Changing a nanobody at a phosphoesterase surface

A methionine on a loop of the target lies in the middle of the site considered here, with a tyrosine and several leucines around it. The target is a calcineurin-like phosphoesterase domain-containing protein from an unclassified Okeania, and the sequence may represent just one of its domains. The binder is a nanobody of 117 residues. All the structures, and every gain, loss or neutral effect described, are estimated by computation rather than measured.

Target sequence: MRIVMGHLPFYAVAPTKNKMGDVLAKADELITMLEKYNVHLYISGHHHAYFPGYKGNLKLLYSGALGSGPRTLIGSDLSPRNTLTVVDINLEENQSFYTTYDMNTLAVVDPQELPEKITGINGSVLREKEASLKSKIKS

Starting nanobody: QVQLQESGGGLVQAGGSLRLSCAASGSLSSITVLGWYRQAPGKQRELVAVILGSIINYADSVKGRFTISRDNAKNTVYLQMDSLRPEDTAVYYCNALDLLRRGAVYWGQGTQVTVSS

Predicted starting complex, target first:
């Protein structure tokens, strides 16, 4: 399984970061390249807003702010929250699952409260379907 | 069972320093986030700092003034608070989030920190 980490995301998810310079240029070209090399997951930061996204077959995990400066999501009324994401990997099935904690309340984030699609300056990212399969096992 | 016991709170003048300690009794997994939270009167509890192994993160309001550290041999987490301000006045809580035990959460009872102007 291949996982790529970068500072900048491909698509904007936070309103204050919805501009050139805060997203990767040539996002679609880079995503096509990562898919060609069987990259499973791209992890990014900078936007300080948790979002379990995908584009095509590529998972796009937006890492939230653990301690400082959390931001809202474009098109969401949810208050900003500090988050930590645990990624569980099943190598035999080539799958990954997220459990994301709100670090202010310590509750598990329910992915159904997040937008189904976020549209920014250079494209859109969809919320993963059933992105927290392990959340169904947890109370 | 995990129990957390805070100590080191008190009254201090603005610009002063305090060091909080939190001793953990019981077994914590190797993937346990230790942290400090605080609650001022009439406000919600807020994150101050967290530590997981070598990973450390701070709230913006305390960055550069507070330092979290851990002594694994003593199973103790510390918060060094320097350049204290009146707005740092709160009850400070030690917290443990055990990522392997389905996010089991443990809280200390809290220690009062009062910063006079």
């Amino acid at each position: 399984m291949r996982i790529v980490m970068g500072h900048l995301p491909f698509y904007a998810v936070a309103p204050t970061k919805n501009k050139m310079g805060d997203v990767l240029a040539k996002a679609d070209e880079l995503i096509t390249m990562l898919e060609k090399y069987n990259v499973h997951l791209y992890i990014s930061g900078h936007h300080h807003a948790y979002f379990p996204g995908y584009k095509g077959n590529l998972k796009l995990l937006y890492s939230g702010a653990l301690g400082s400066g959390p931001r809202t999501l474009i098109g969401s009324d949810l208050s900003p929250r500090n988050t930590l994401t645990v990624v569980d990997i099943n190598l035999e099935e080539n799958q990954s699952f997220y459990t994301t904690y709100d670090m202010n309340t310590l509750a598990v984030v329910d992915p159904q409260e997040l937008p189904e699609k976020i549209t920014g300056i250079n494209g859109s990212v969809l919320r993963e379907k059933e992105a927290s399969l392990k959340s169904k096992i947890k109370s | 069972q995990v129990q957390l016991q805070e100590s080191g709170g008190g009254l201090v003048q603005a610009g002063g320093s305090l060091r909080l300690s939190c001793a953990a009794s019981g077994s914590l997994s190797s993937i346990t986030v230790l942290g400090w939270y605080r609650q001022a009167p009439g406000k919600q509890r807020e994150l101050v700092a967290v530590i997981l192994g070598s990973i450390i993160n701070y709230a913006d309001s305390v960055k550069g003034r507070f330092t979290i550290s851990r002594d694994n041999a003593k199973n103790t987490v510390y918060l060094q608070m320097d350049s204290l301000r009146p707005e740092d006045t709160a009850v400070y809580y030690c917290n443990a989030l055990d990522l392997l035990r389905r996010g089991a959460v443990y809280w200390g009872q809290g220690t009062q920190v009062t910063v006079s102007s």

Residues are numbered sequentially along each chain, without an antibody numbering scheme. On the target, L84, V86, D88, T99 and Y101 lie in strands, while L66, G67, N82, M103, N104 and L106 lie in loops. The nanobody meets this surface with its second and third binding loops, CDR2 and CDR3, and with part of its framework. Each candidate carries one change to the template, meaning the best design so far, and is compared with it.

Candidate 1. L99E replaces a CDR3 leucine that rests against the target's L84, V86 and Y101. Given this change, the model would expect binding that is essentially unaltered. The glutamate keeps contact with V86 and Y101 and hydrogen bonds to the tyrosine, but it leaves L84 and brings its negative charge close to the target's D88. Elsewhere, the backbone of binder L47 gains a hydrogen bond to target N104, and binder L97 loses contact with target M103. The polar gains may roughly offset the lost packing and the repulsion. The template keeps L99.

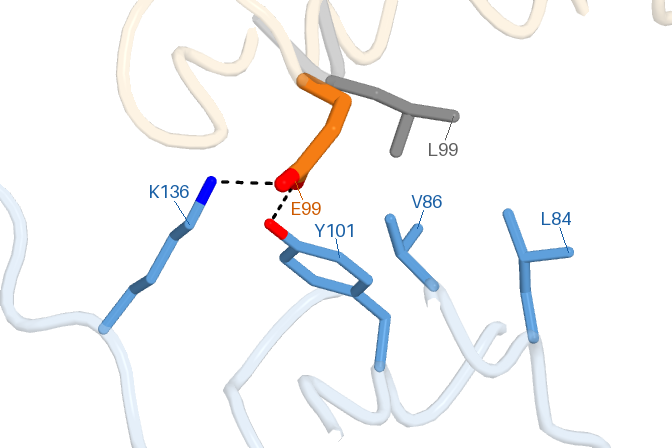
L99E is shown with the old side chain in gray, the new one in orange, and target residues L84, V86, Y101 and K136 in blue. In every panel, a dashed line is a polar contact in that particular model; the discussion ignores those that don't recur across predictions.

Candidate 2. V105I lengthens a CDR3 valine that lies against the target's L106. Versus the template, this variant is predicted to be about as good a binder. Isoleucine meets the same leucine and finds no further partner, so its extra carbon seems to add little. V105 stays.

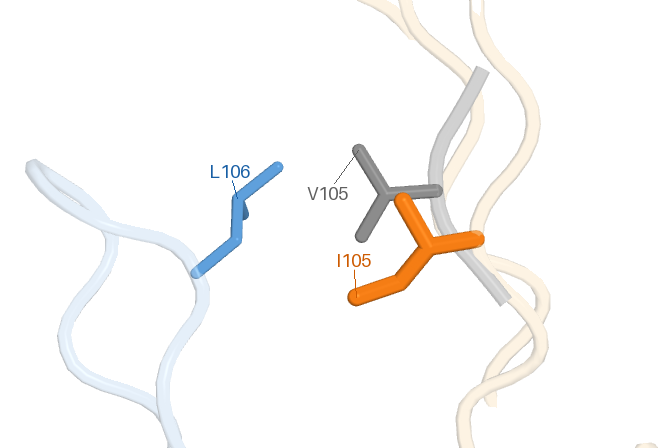
V105I is shown beside target L106.

Candidate 3. R102P replaces a CDR3 arginine that only grazes the target's Y101. It would seem that the change leaves predicted affinity higher. The proline settles against I137, near the end of the target chain. A plausible reading is that a nonpolar residue suits this spot better than a long, charged one with little to hold. R102P enters the template.

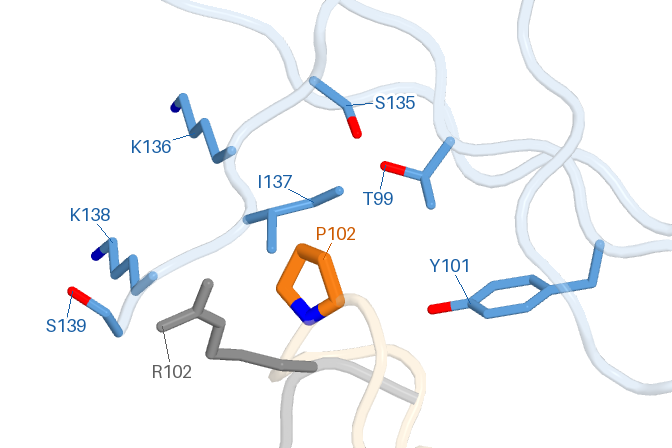
R102P is shown with target T99, Y101 and the stretch from S135 to S139.

Candidate 4. Consider L100N, at a CDR3 leucine that has no consistent contact with the target. The change makes no clear difference to predicted binding. Asparagine finds no partner either. Binder D60 recovers a hydrogen bond to target S68, also seen in the starting model, while the backbone of binder G103 loses one to target Y101. These shifts may cancel, and the template keeps L100.

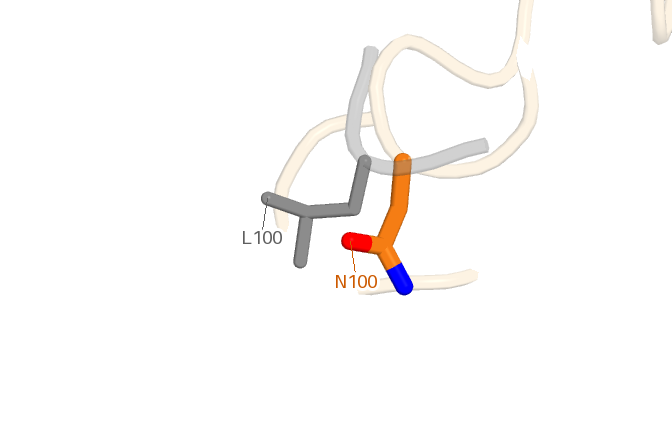
L100N is shown with no target residue near enough to draw.

Candidate 5. V105W puts the largest aromatic side chain in place of the CDR3 valine that meets the target's L106. Relative to the template, it makes the modelled interaction weaker. The tryptophan hardly reaches L106. Since valine and isoleucine serve equally well, the likely difficulty is that a broad, rigid ring cannot sit where a compact branched side chain does. V105 is retained.

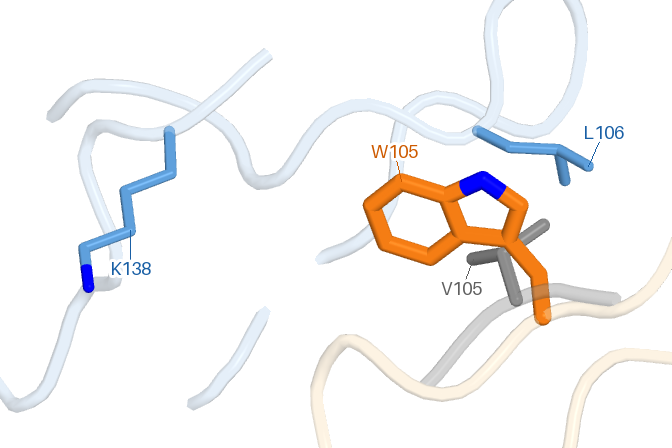
V105W is shown with target L106 and K138.

Candidate 6. V50Y enlarges a CDR2 valine that lay against the target's L66 in the starting model but now merely brushes the target's M103. Given this change, the model would expect improved binding. The tyrosine contacts both L66 and M103 and hydrogen bonds to the backbone of L66, while binder I55 also comes to rest on that leucine. Tyrosine probably suits the position because its ring spans two hydrophobic residues and its hydroxyl can reach a polar backbone group. V50Y joins R102P in the template.

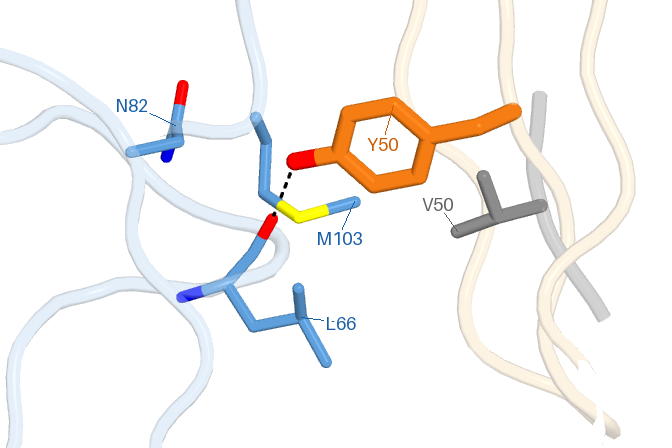
V50Y is shown with target L66, N82 and M103.

Candidate 7. L97G removes the side chain of a CDR3 leucine that presses against the target's Y101 and M103. Versus the template, this variant is predicted to be a much weaker binder. Glycine loses both contacts and makes only a faint one with target L106. Other contacts shift too: binder Y37 and N95 leave L106, and binder L99 leaves target V86. In exchange, binder V33 meets M103, binder L47 meets target N104, and Y37 hydrogen bonds to the N104 backbone. The leucine appears to fill a central hydrophobic space and hold its neighbors in position, although glycine's flexibility may add to the damage. L97 stays.

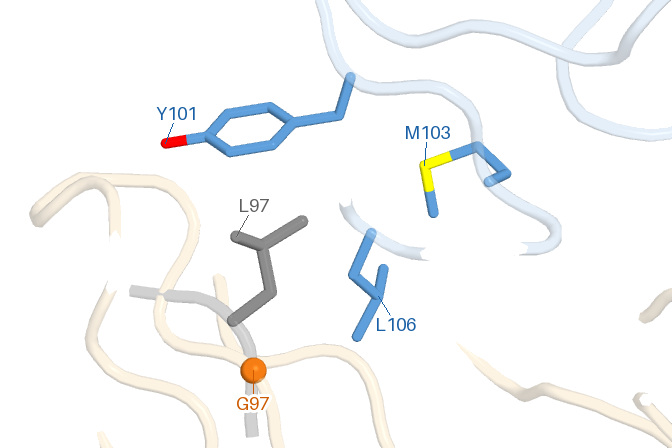
L97G is shown with target Y101, M103 and L106.

Candidate 8. I55E places a charge at a CDR2 isoleucine that touches the target's L66. It would seem that the change leaves computed affinity about where it was. Glutamate still lies against L66, presumably using the nonpolar stem of its side chain while the carboxylate remains in water. The template keeps I55.

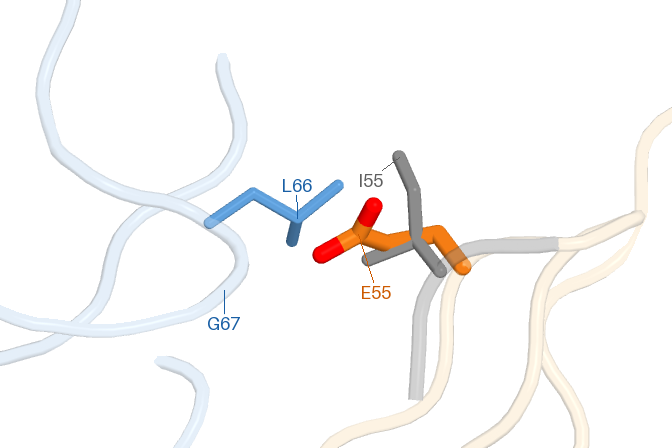
I55E is shown with target L66 and G67.

Candidate 9. Consider I55L, which moves the branch point of the same side chain beside the target's L66. It does not appreciably change predicted binding. Leucine preserves the contact, as glutamate does, which suggests that this position asks little of shape or polarity. I55 remains.

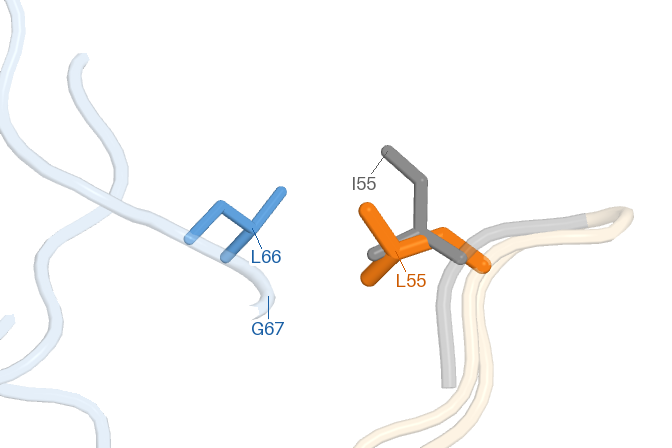
I55L is shown with target L66 and G67.

Candidate 10. L100V shortens the CDR3 leucine that lacks a regular partner on the target. Relative to the template, it makes the modelled interaction neither stronger nor weaker. Valine also stays clear of the target, so there is probably no packing to gain or lose. L100 is kept.

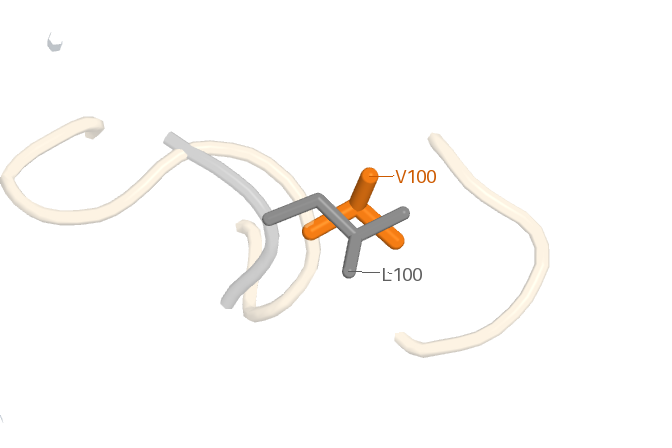
L100V is shown, with no target residue within drawing range.

Candidate 11. L100F gives the same unengaged position an aromatic ring. Given this change, the model would expect binding that is much the same. Phenylalanine forms no lasting contact, and added hydrophobic surface is unlikely to help unless something buries it. The template is unchanged.

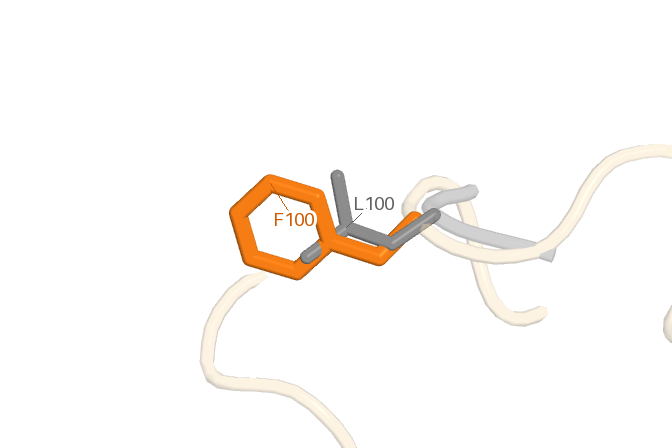
L100F is shown without target residues, as none is close enough.

Candidate 12. L100Y offers both a ring and a hydroxyl in place of that free leucine. Versus the template, this variant is probably an equally good binder, according to the model. Tyrosine likewise finds no stable partner. With asparagine, valine, phenylalanine and tyrosine all neutral, the side chain most likely points away from the interface. L100 stays.

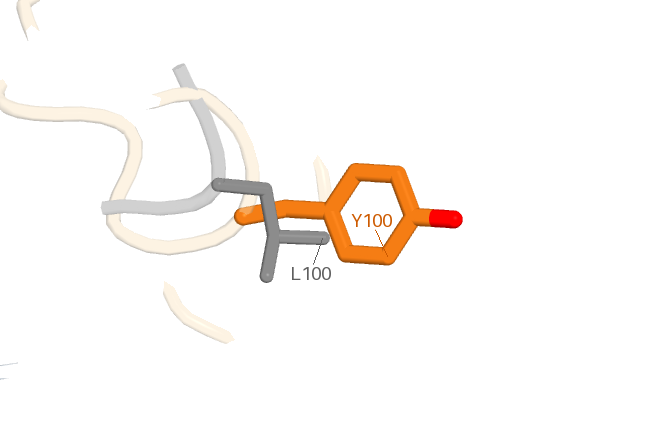
L100Y is shown, with the target too distant to draw.

Candidate 13. A104H replaces a CDR3 alanine that makes glancing contact with the target's Y101. It would seem that the change leaves predicted affinity at about the same level. Histidine has no persistent contact with the target, although binder P102 now meets target T99. The alanine apparently contributes little that can be lost, and the larger ring goes unused. The template keeps A104.

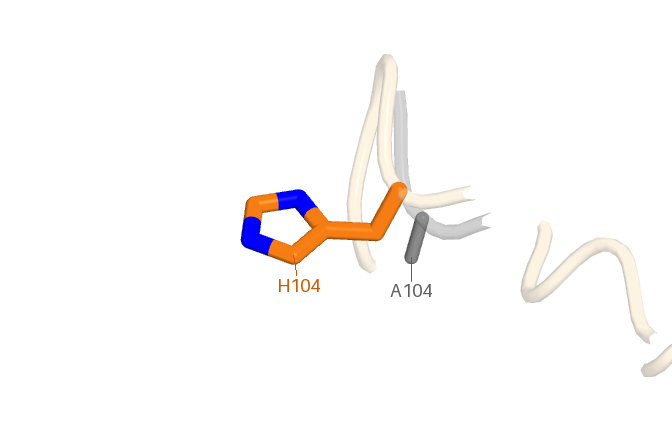
A104H is shown with no target residue close enough to include.

Candidate 14. Consider P102L, at the CDR3 proline that in the current template lies against the target's L133 rather than I137. It has no clear effect on predicted binding. Leucine only skims target D88 and T99. Because it does as well as proline, the earlier gain probably depends on neither proline's rigid ring nor one particular contact. Removing the arginine may be what matters, though the contacts do not settle the question. P102 is retained.

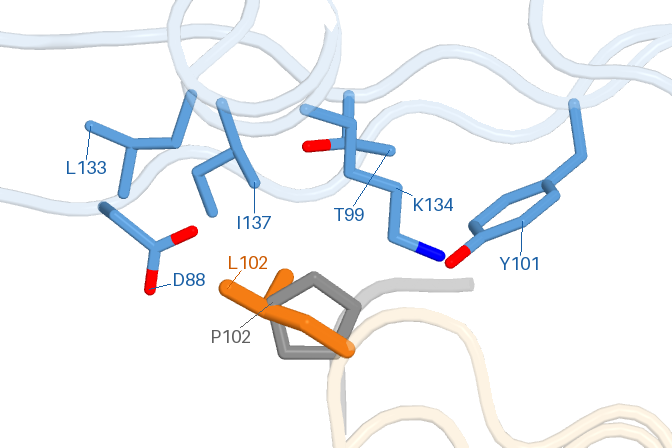
P102L is shown with target D88, T99, Y101, L133, K134 and I137.

Candidate 15. G103V adds a side chain to a CDR3 glycine whose backbone hydrogen bonds to the target's Y101. Relative to the template, it makes the modelled interaction stronger. Valine packs against Y101 in place of that hydrogen bond, and binder R101 forms a salt bridge with target D88. Meanwhile, binder L99 loses target V86, and binder V105 loses target L106. The new packing and the charge pair seem to outweigh these losses, perhaps because valine favors a different loop conformation. G103V is carried forward.

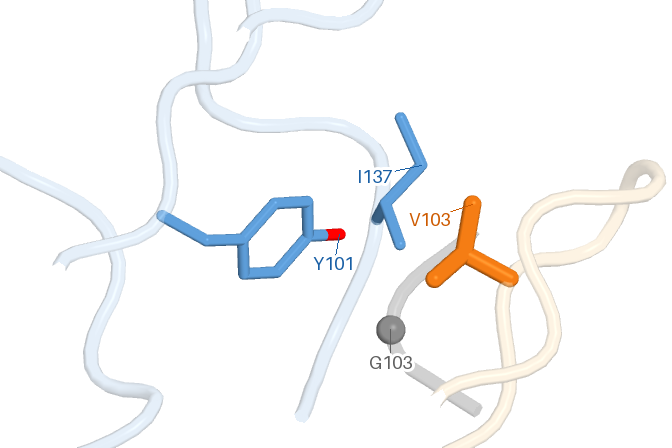
G103V is shown with target Y101 and I137, with the old binder superimposed on the new pose.

The best design overall is V50Y + R102P + G103V. It is predicted to bind far better than the starting nanobody, although confidence in its modelled interface is only moderate.

Final nanobody: QVQLQESGGGLVQAGGSLRLSCAASGSLSSITVLGWYRQAPGKQRELVAYILGSIINYADSVKGRFTISRDNAKNTVYLQMDSLRPEDTAVYYCNALDLLRPVAVYWGQGTQVTVSS

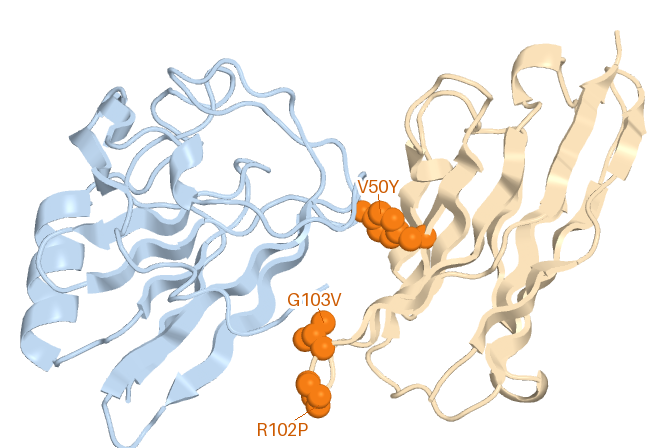
The whole final complex is shown with the target in pale blue, the binder in pale orange and the side chains that differ from the start as orange spheres.

For this target, the predictions favor close hydrophobic packing around its Y101 and M103. Binder position 97 needs a side chain such as leucine that covers both. Position 50 benefits from a tyrosine that bridges target M103 and L66 and bonds to the L66 backbone. At position 103, valine against target Y101 is preferred to glycine, and it comes with a salt bridge from binder R101 to target D88. At position 102, nonpolar proline or leucine appears preferable to arginine.

Other contacts in the final model complete the interface, though most are untested by any change. Binder Y37, N95 and W107 surround target L106, and Y37 hydrogen bonds to the backbone of target M103. Binder L47 meets target N104, binder N57 hydrogen bonds to target N82, and binder L99 rests on target L84. Positions 55, 99, 100 and 104 of the binder tolerate the changes tried but gain nothing from them. The predictions argue against emptying position 97 with glycine, and against bulky tryptophan at position 105, where compact valine or isoleucine is sufficient.